Mutating a minibinder against an Actinomyces thiamine-binding protein

The target was a thiamine-binding protein from Actinomyces, or possibly one domain of it.

Target sequence: MLFAFSIAPATTPHDDGSMADIVARAVDVIRKSGLPHETNSMFTIVEGDWDQVMPVIKAACEAVGEVSPRVSLVLKADLRPGHTGEMTGKVERLDEQIAKLEA

Starting binder sequence: SAAERDVMEALGVFLSLSERFGMSRRNVRKLARNYRRTRRRENPGVSPEELDRLFRAMDRRLEREMDAYDRRRRAAS

Here is the predicted structure of the unmutated complex.
Amino acid sequence: MLFAFSIAPATTPHDDGSMADIVARAVDVIRKSGLPHETNSMFTIVEGDWDQVMPVIKAACEAVGEVSPRVSLVLKADLRPGHTGEMTGKVERLDEQIAKLEA
Amino acid sequence: SAAERDVMEALGVFLSLSERFGMSRRNVRKLARNYRRTRRRENPGVSPEELDRLFRAMDRRLEREMDAYDRRRRAAS
């Protein structure tokens, strides 16, 4: 299963740096969780089973909640039980097709 | 060392997942295995033997702490 999510403080608007420090708390939990993950400018993508990923997302939200009274979570899930390697396998297949175009 | 600090921080995350966030011990063990596999692949500057020592210590501590937590919960209920 693939989970794409974004966690942010949902308080009065902040100017800049305090938001980055708060978001870093969530990222640290994900990075140490042992789950396959990737982070881009919009989302963190995690691969795992429901019972592996959801407690980790909850922990990341609570890490933000320690310093923010409101936490915004946006979550999208692709519920494909028993599927693994979807994060890297999709990129490898794309690279292979690109290589064919350049041949 | 930076490797020791990283492993100890990961241990803290795994214990928190078990004790505060309701992850089963089976799933904690699976995630710890994935963490070890990833660290071995992406860990320049540390010998494989030193990493293995750190990981064995982490795994032993993780099992002891999970056992102790379960005993405390049963005694309190």
């Amino acid at each position: 299963m693939l989970f794409a999510f974004s966690i942010a403080p949902a308080t009065t608007p902040h100017d800049d740096g305090s938001m980055a420090d708060i978001v870093a708390r969530a990222v640290d939990v994900i990075r140490k969780s042992g789950l396959p993950h990737e982070t881009n400018s919009m989302f963190t993508i995690v691969e795992g089973d429901w019972d592996q990923v959801m407690p980790v997302i909850k922990a990341a939200c609570e890490a933000v909640g320690e310093v923010s009274p409101r936490v915004s979570l946006v979550l999208k899930a692709d519920l494909r039980p028993g599927h693994t390697g979807e994060m890297t396998g999709k990129v490898e297949r794309l690279d292979e097709q690109i290589a064919k175009l350049e041949a | 060392s930076a490797a020791e600090r990283d492993v100890m921080e990961a241990l803290g995350v795994f214990l928190s997942l078990s004790e505060r966030f309701g992850m089963s011990r089976r799933n904690v063990r699976k995630l710890a295995r994935n963490y070890r596999r990833t660290r071995r692949r992406e860990n320049p500057g540390v010998s494989p033997e030193e990493l293995d020592r750190l990981f064995r210590a982490m795994d032993r501590r993780l099992e002891r702490e999970m056992d102790a937590y379960d005993r405390r919960r049963r005694a309190a209920s």

All structures and changes in binding described here came from computation, not experiment.

The first variant combined p.Ala10Lys and p.Phe21Val in the starting binder. Ala10, in its first helix, grazed target Lys32, while Phe21, in a loop, lay against target Lys58, Ala59 and Glu62. The pair was predicted to weaken binding greatly, and no reliable bound structure emerged. Charge repulsion near Lys32 or the loss of the ring's broad surface could have been responsible.

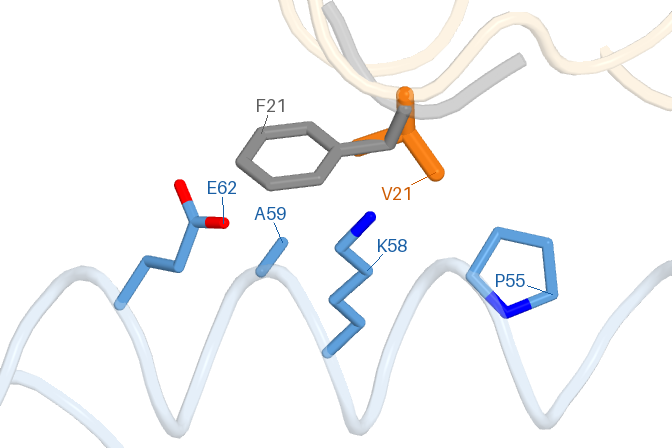
The p.Phe21Val mutation, overlaid on the earlier pose by target Lys58, Ala59 and Glu62, with the old side chain gray, the new one orange and target residues blue. In every panel, a dashed line is a polar contact in that particular model; the description keeps to bonds found in a majority of the models.

The mutation p.Phe14Ile replaced a first-helix ring that rested on target Ser33. Predicted binding weakened sharply, leaving the binder's placement uncertain. Branched isoleucine may have been a poor substitute for a flat ring.

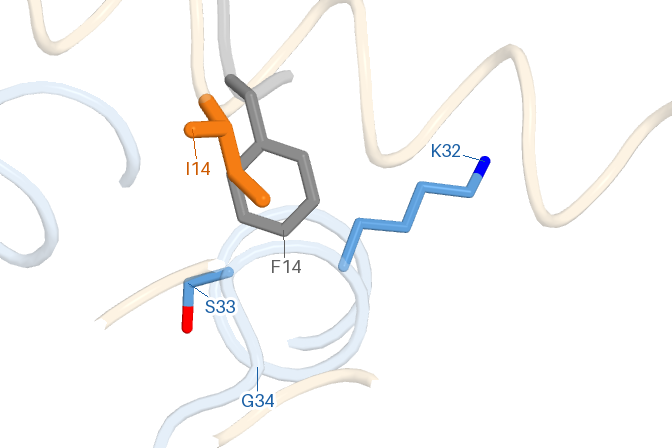
Close-up of p.Phe14Ile with target Lys32, Ser33 and Gly34.

Next, p.Phe21Arg alone altered the ring against target Lys58, Ala59 and Glu62. It was predicted to weaken binding severely, and the complex could not be modelled with confidence. Although arginine could in principle pair with Glu62, its charge probably suited neither Ala59 nor Lys58.

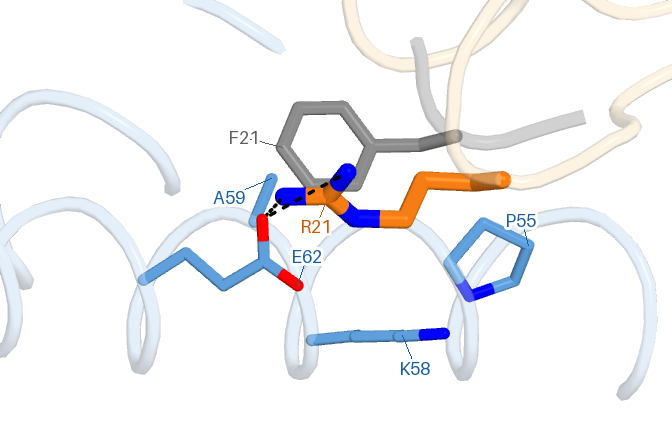
Close-up of p.Phe21Arg with target Lys58, Ala59 and Glu62.

Another variant paired p.Val13Phe with p.Asn27Gln. Val13 in the first helix contacted target Lys32, and Asn27 in the second contacted target Gln52. Much weaker binding was predicted, with no dependable pose. Both side chains had grown, so either might have crowded the interface.

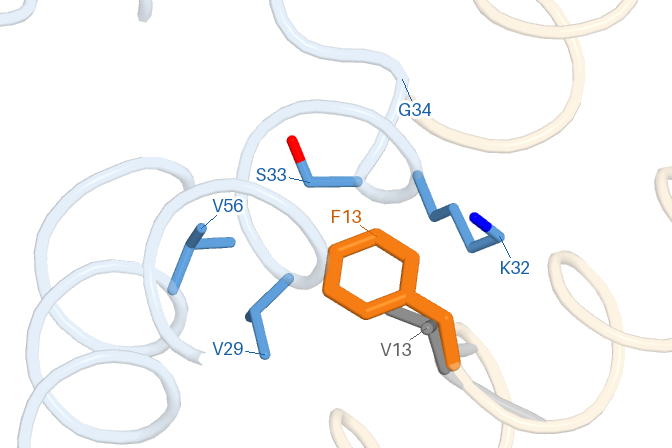
The p.Val13Phe mutation, overlaid on the earlier pose near target Val29, Lys32 and Ser33.

With p.Leu17Phe, a ring replaced the first-helix leucine that touched target Val56. This was predicted to weaken binding markedly, and no clear docking arrangement was found. The ring may have been hard to accommodate among the binder's existing side chains.

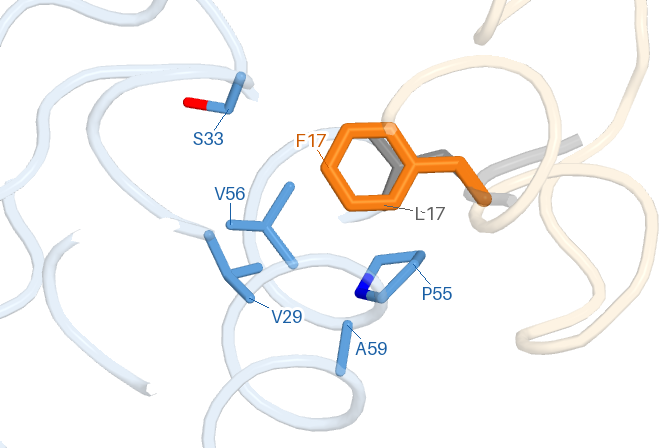
Close-up of p.Leu17Phe with target Val29, Ser33, Val56 and Ala59.

The single mutation p.Val13Tyr revisited the valine beside target Lys32. The prediction was for far weaker binding and an uncertain pose. Since both variants with a ring here had fared badly, the space probably suited a compact side chain.

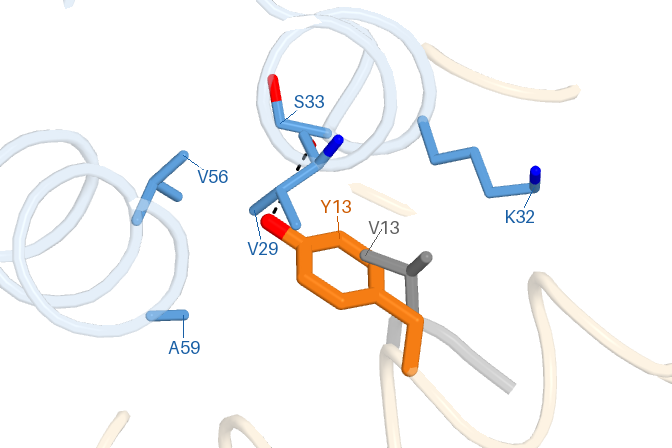
Close-up of p.Val13Tyr with target Val29, Lys32 and Ser33.

Then p.Asp6Gln accompanied p.Asn27Gln. Asp6, early in the first helix, only brushed target Lys32, and Asn27 lay on target Gln52. Together they were predicted to weaken binding substantially, without yielding a credible complex. Both variants carrying Gln27 had lost ground, which cast suspicion on the longer amide, but it was never tested alone.

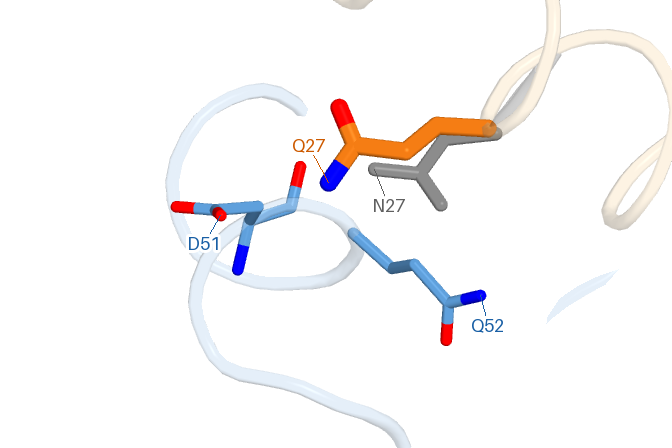
The p.Asn27Gln mutation, overlaid on the earlier pose near target Asp51 and Gln52.

The mutation p.Lys30Glu reversed the charge of a second-helix residue that scarcely reached target Gln52. It was predicted to strengthen binding greatly, and this variant replaced the starting binder as the best design so far. Glu30 formed a hydrogen bond with Gln52. Around target Lys32, binder Asp6 gained a salt bridge and Ala10 and Tyr35 made contact, while Val13 lost it. A carboxylate can accept a hydrogen bond from glutamine's amide, as lysine cannot, and this probably helped seat the helix.

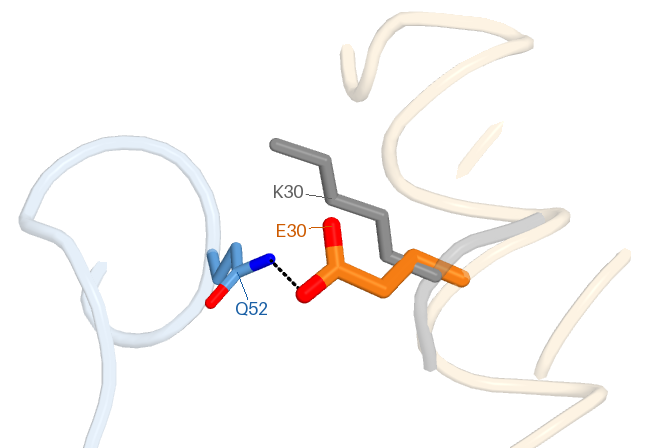
Close-up of p.Lys30Glu with target Gln52.

On that background, p.Asp6Glu and p.Tyr35Trp changed two partners of target Lys32: the salt-bridging aspartate and a second-helix tyrosine. Binding was predicted to strengthen, and both mutations were carried forward. Glu6 had no persistent target contact, whereas Trp35 still lay against Lys32. Binder Val13 regained contact with that lysine, Ala10 lost it, and binder Glu9 was no longer near the like charge of target Asp28. The larger ring or reduced repulsion may have helped, but the two mutations' effects could not be separated.

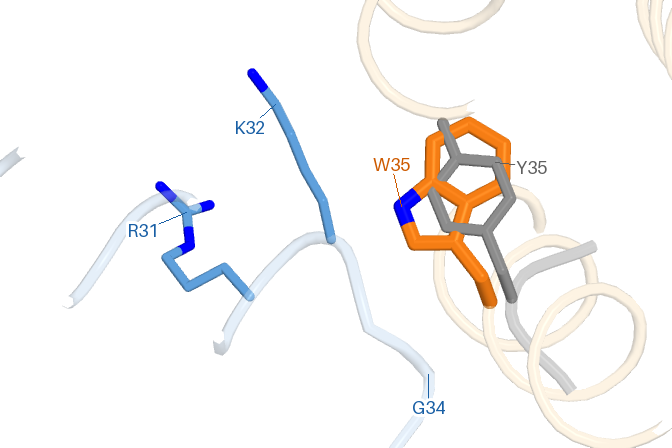
Close-up of p.Tyr35Trp with target Arg31, Lys32 and Gly34.

To these were added p.Phe14His and p.Ser77Gln. Phe14 rested on target Ser33, and Ser77, at the binder's C-terminus, had no lasting target contact. The combination was predicted to strengthen binding and became the best design so far. His14 kept the Ser33 contact and hydrogen-bonded to the backbone of target Lys32 and Ser33, although binder Leu31 lost touch with target Gln52. Gln77 made no steady contact either, so the likelier contributor was histidine, a flat ring that can also bond to exposed backbone.

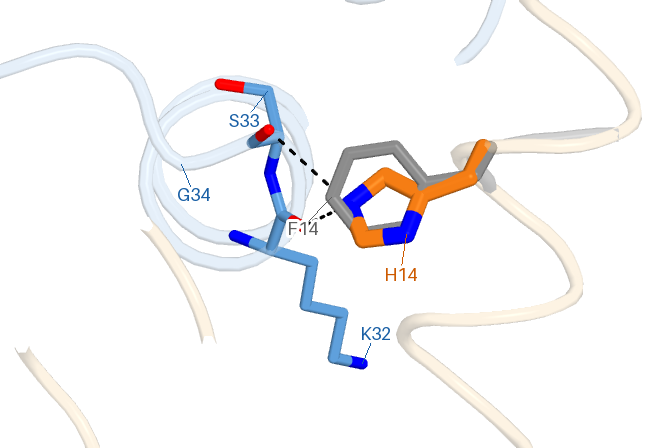
Close-up of p.Phe14His with target Lys32, Ser33 and Gly34.

The following variant carried p.Glu9Tyr and p.Leu17His. Glu9, in the first helix, lay along target Lys32 and formed a salt bridge with it, while Leu17 touched target Val56. A large weakening of binding was predicted, and the pose became unreliable. A polar histidine against nonpolar Val56 was a plausible cause, as was the bulk of Tyr9.

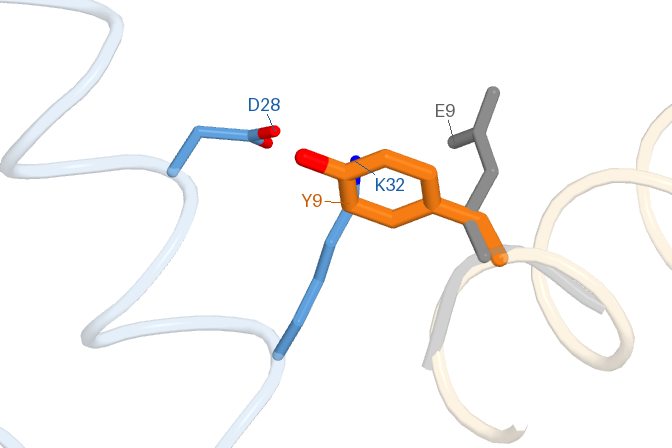
The p.Glu9Tyr mutation, overlaid on the earlier pose near target Asp28 and Lys32.

By itself, p.Glu9Val removed the same acidic partner of target Lys32. It was predicted to leave binding essentially unchanged and was not kept. Val9 still touched the lysine, binder Ala10 joined it, and binder Leu31 returned to target Gln52. The salt bridge thus appeared dispensable, perhaps because nonpolar contacts compensated.

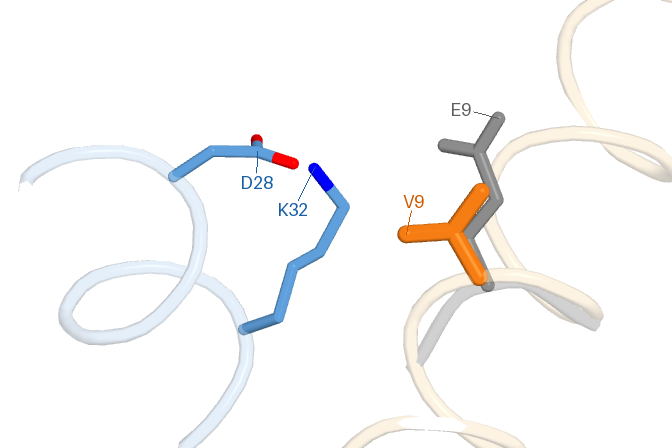
Close-up of p.Glu9Val with target Asp28 and Lys32.

The mutation p.Ala10Leu enlarged the alanine at the fringe of target Lys32. Predicted binding became much weaker. Leu10 did pack against the lysine, but binder His14 lost its hydrogen bond to the Lys32 backbone. The added bulk seemed to have gained one contact at the expense of a more valuable one.

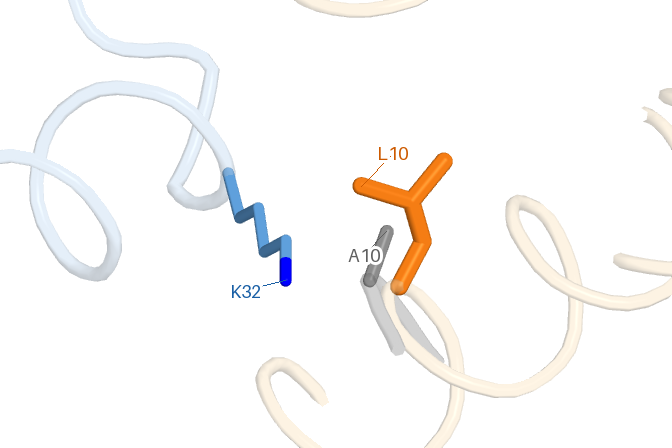
Close-up of p.Ala10Leu with target Lys32.

The reversion p.Trp35Tyr shrank the ring that now covered target Lys32 and Gly34. Little change in binding was predicted, and tryptophan was retained. Tyr35 contacted only Lys32. Binder Ala10 met that lysine too, Leu17 reached target Pro55, and Glu9 again approached target Asp28. Either ring apparently served, so tryptophan alone was unlikely to explain the earlier gain.

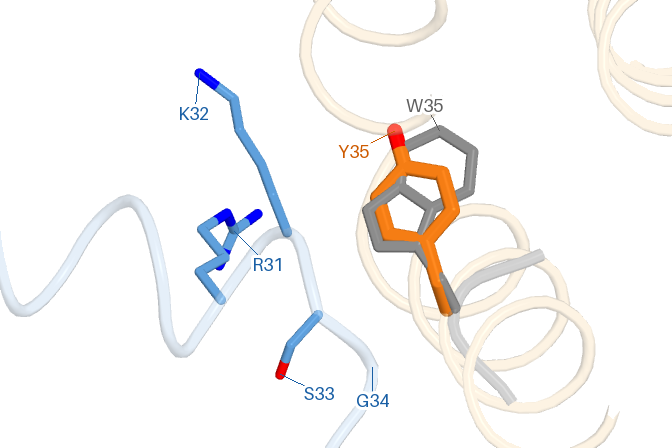
Close-up of p.Trp35Tyr with target Lys32 and Gly34.

Two loop mutations, p.Phe21Tyr and p.Met23Ile, came together. Phe21 covered target Lys58, Ala59 and Glu62, and Met23 spanned target Gln52 and Pro55. They were predicted to weaken binding, so neither was adopted. Tyr21 preserved the ring's contacts and added a hydrogen bond to Glu62, but Ile23 touched only Pro55. Losing methionine's reach may have outweighed the new bond, though a cost from the hydroxyl could not be excluded.

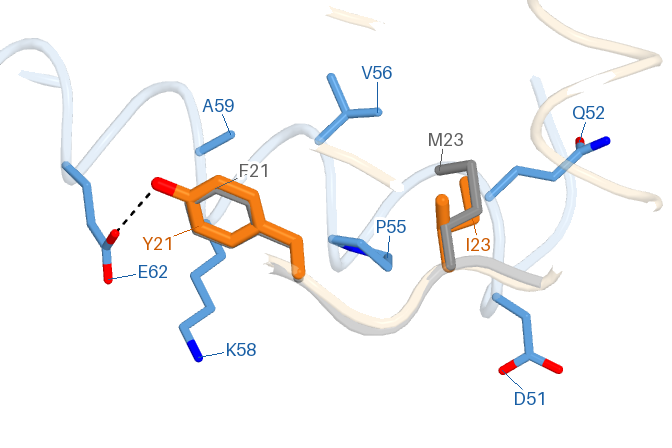
Close-up of p.Phe21Tyr and p.Met23Ile with target Gln52, Pro55, Lys58, Ala59 and Glu62.

Next, p.Ala10Met and p.Phe21Gln altered the alanine skirting target Lys32 and the ring on target Lys58, Ala59 and Glu62. This variant was predicted to weaken binding considerably. Met10 hardly touched Lys32, and binder His14 again lost its bond to that residue's backbone. Gln21 contacted target Pro55, Lys58 and Ala59 and hydrogen-bonded to Lys58 and Glu62. The parallel with Leu10 implicated bulk at position 10, although a polar residue at 21 may also have hurt.

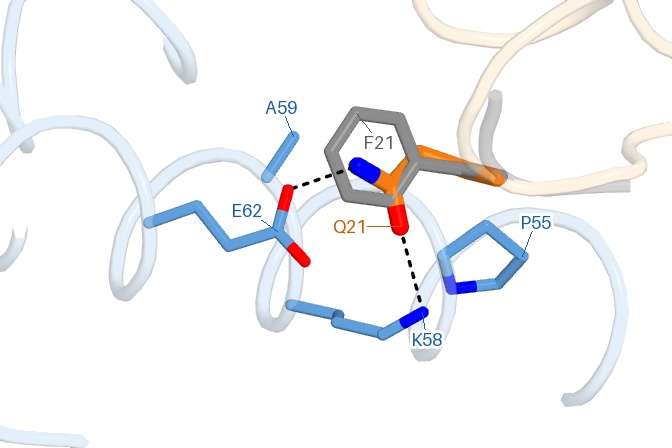
Close-up of p.Phe21Gln with target Pro55, Lys58, Ala59 and Glu62.

The mutation p.Pro44Phe changed a binder loop residue with no steady target contact. Predicted binding stayed about the same, and the mutation was set aside. Phe44 also lay away from the target, which probably explained its lack of effect.

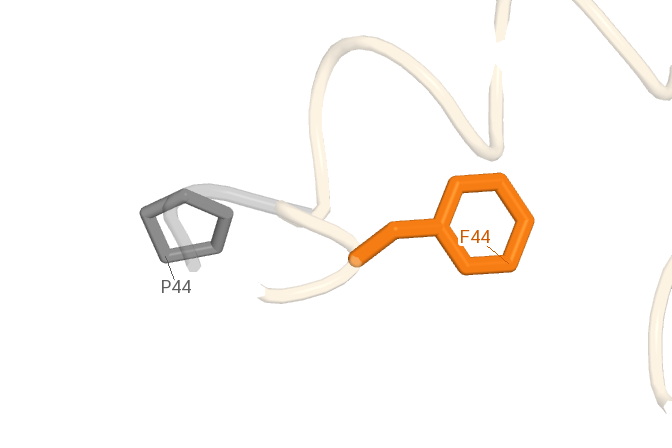
The p.Pro44Phe mutation, with the old binder overlaid on the new pose and no target residue near enough to show.

Then p.Leu17Phe returned alongside p.Phe21Met, changing the leucine on target Val56 and the ring on target Lys58, Ala59 and Glu62. The pair was predicted to make little difference to binding and was not carried forward. Phe17 reached target Val29, Ser33, Val56 and Ala59, Met21 added Pro55 to the former ring's contacts, and binder Leu31 regained target Gln52. Flexible methionine may have made room for a ring that had been costly alone, though the intervening mutations could also have mattered.

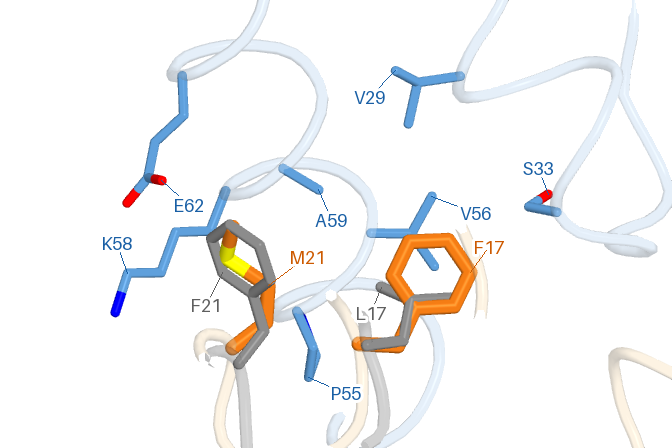
Close-up of p.Leu17Phe and p.Phe21Met with target Val29, Pro55, Val56, Ala59 and Glu62.

The reversions p.His14Phe and p.Glu30Lys replaced the residues hydrogen-bonded to the target's Lys32 and Ser33 backbone and to its Gln52, respectively. Weaker binding was predicted, and the variant was dropped. Phe14 merely rested on Ser33 and Lys30 barely reached Gln52, although binder Leu31 touched Gln52 again. This supported the value of the lost hydrogen bonds without showing which mattered more.

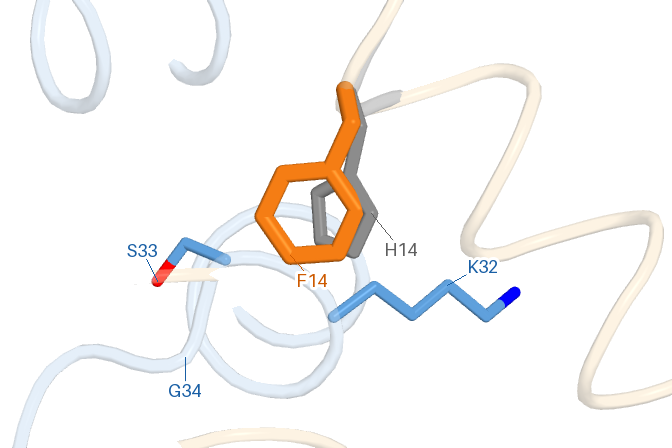
Close-up of p.His14Phe with target Lys32, Ser33 and Gly34.

The best design overall therefore carried p.Asp6Glu, p.Phe14His, p.Lys30Glu, p.Tyr35Trp and p.Ser77Gln. Its interface was modelled with confidence, and it was predicted to bind far more strongly than the starting binder.

Final binder sequence: SAAEREVMEALGVHLSLSERFGMSRRNVRELARNWRRTRRRENPGVSPEELDRLFRAMDRRLEREMDAYDRRRRAAQ

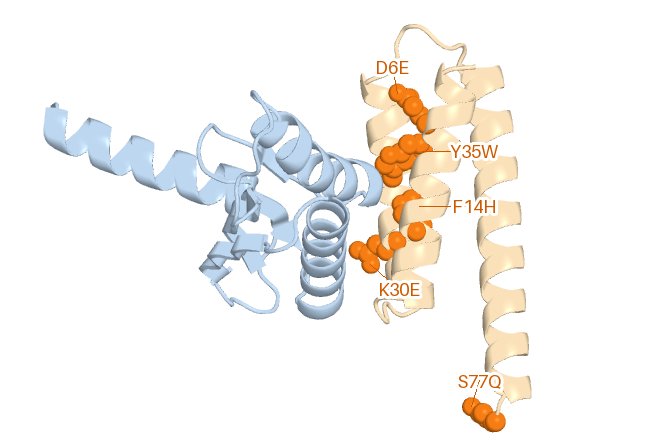
The final complex, with the target pale blue, the binder pale orange and the side chains that differ from the start as orange spheres.

For this target, the predictions favored hydrogen bonds on either side of a nonpolar patch. Binder position 30 was best filled by glutamate, bonding to target Gln52 alongside binder Asn27, and position 14 by histidine, bonding to the target backbone at Lys32 and Ser33. Nonpolar residues at binder positions 17 and 21, either leucine with phenylalanine or phenylalanine with methionine, covered target Val56, Lys58, Ala59 and Glu62. Binder Met23 spanned target Gln52 and Pro55, and binder Arg20, never varied, formed a salt bridge with Glu62.

Around target Lys32, the predictions favored small residues at binder positions 10 and 13, tryptophan or tyrosine at 35, and either glutamate or valine at 9. They argued against bulk at 10 or 13, isoleucine at 14, arginine at 21 and lysine at 30. Histidine at 17, other polar residues or valine at 21, isoleucine at 23 and glutamine at 27 were also suspect, though each was seen only with another mutation.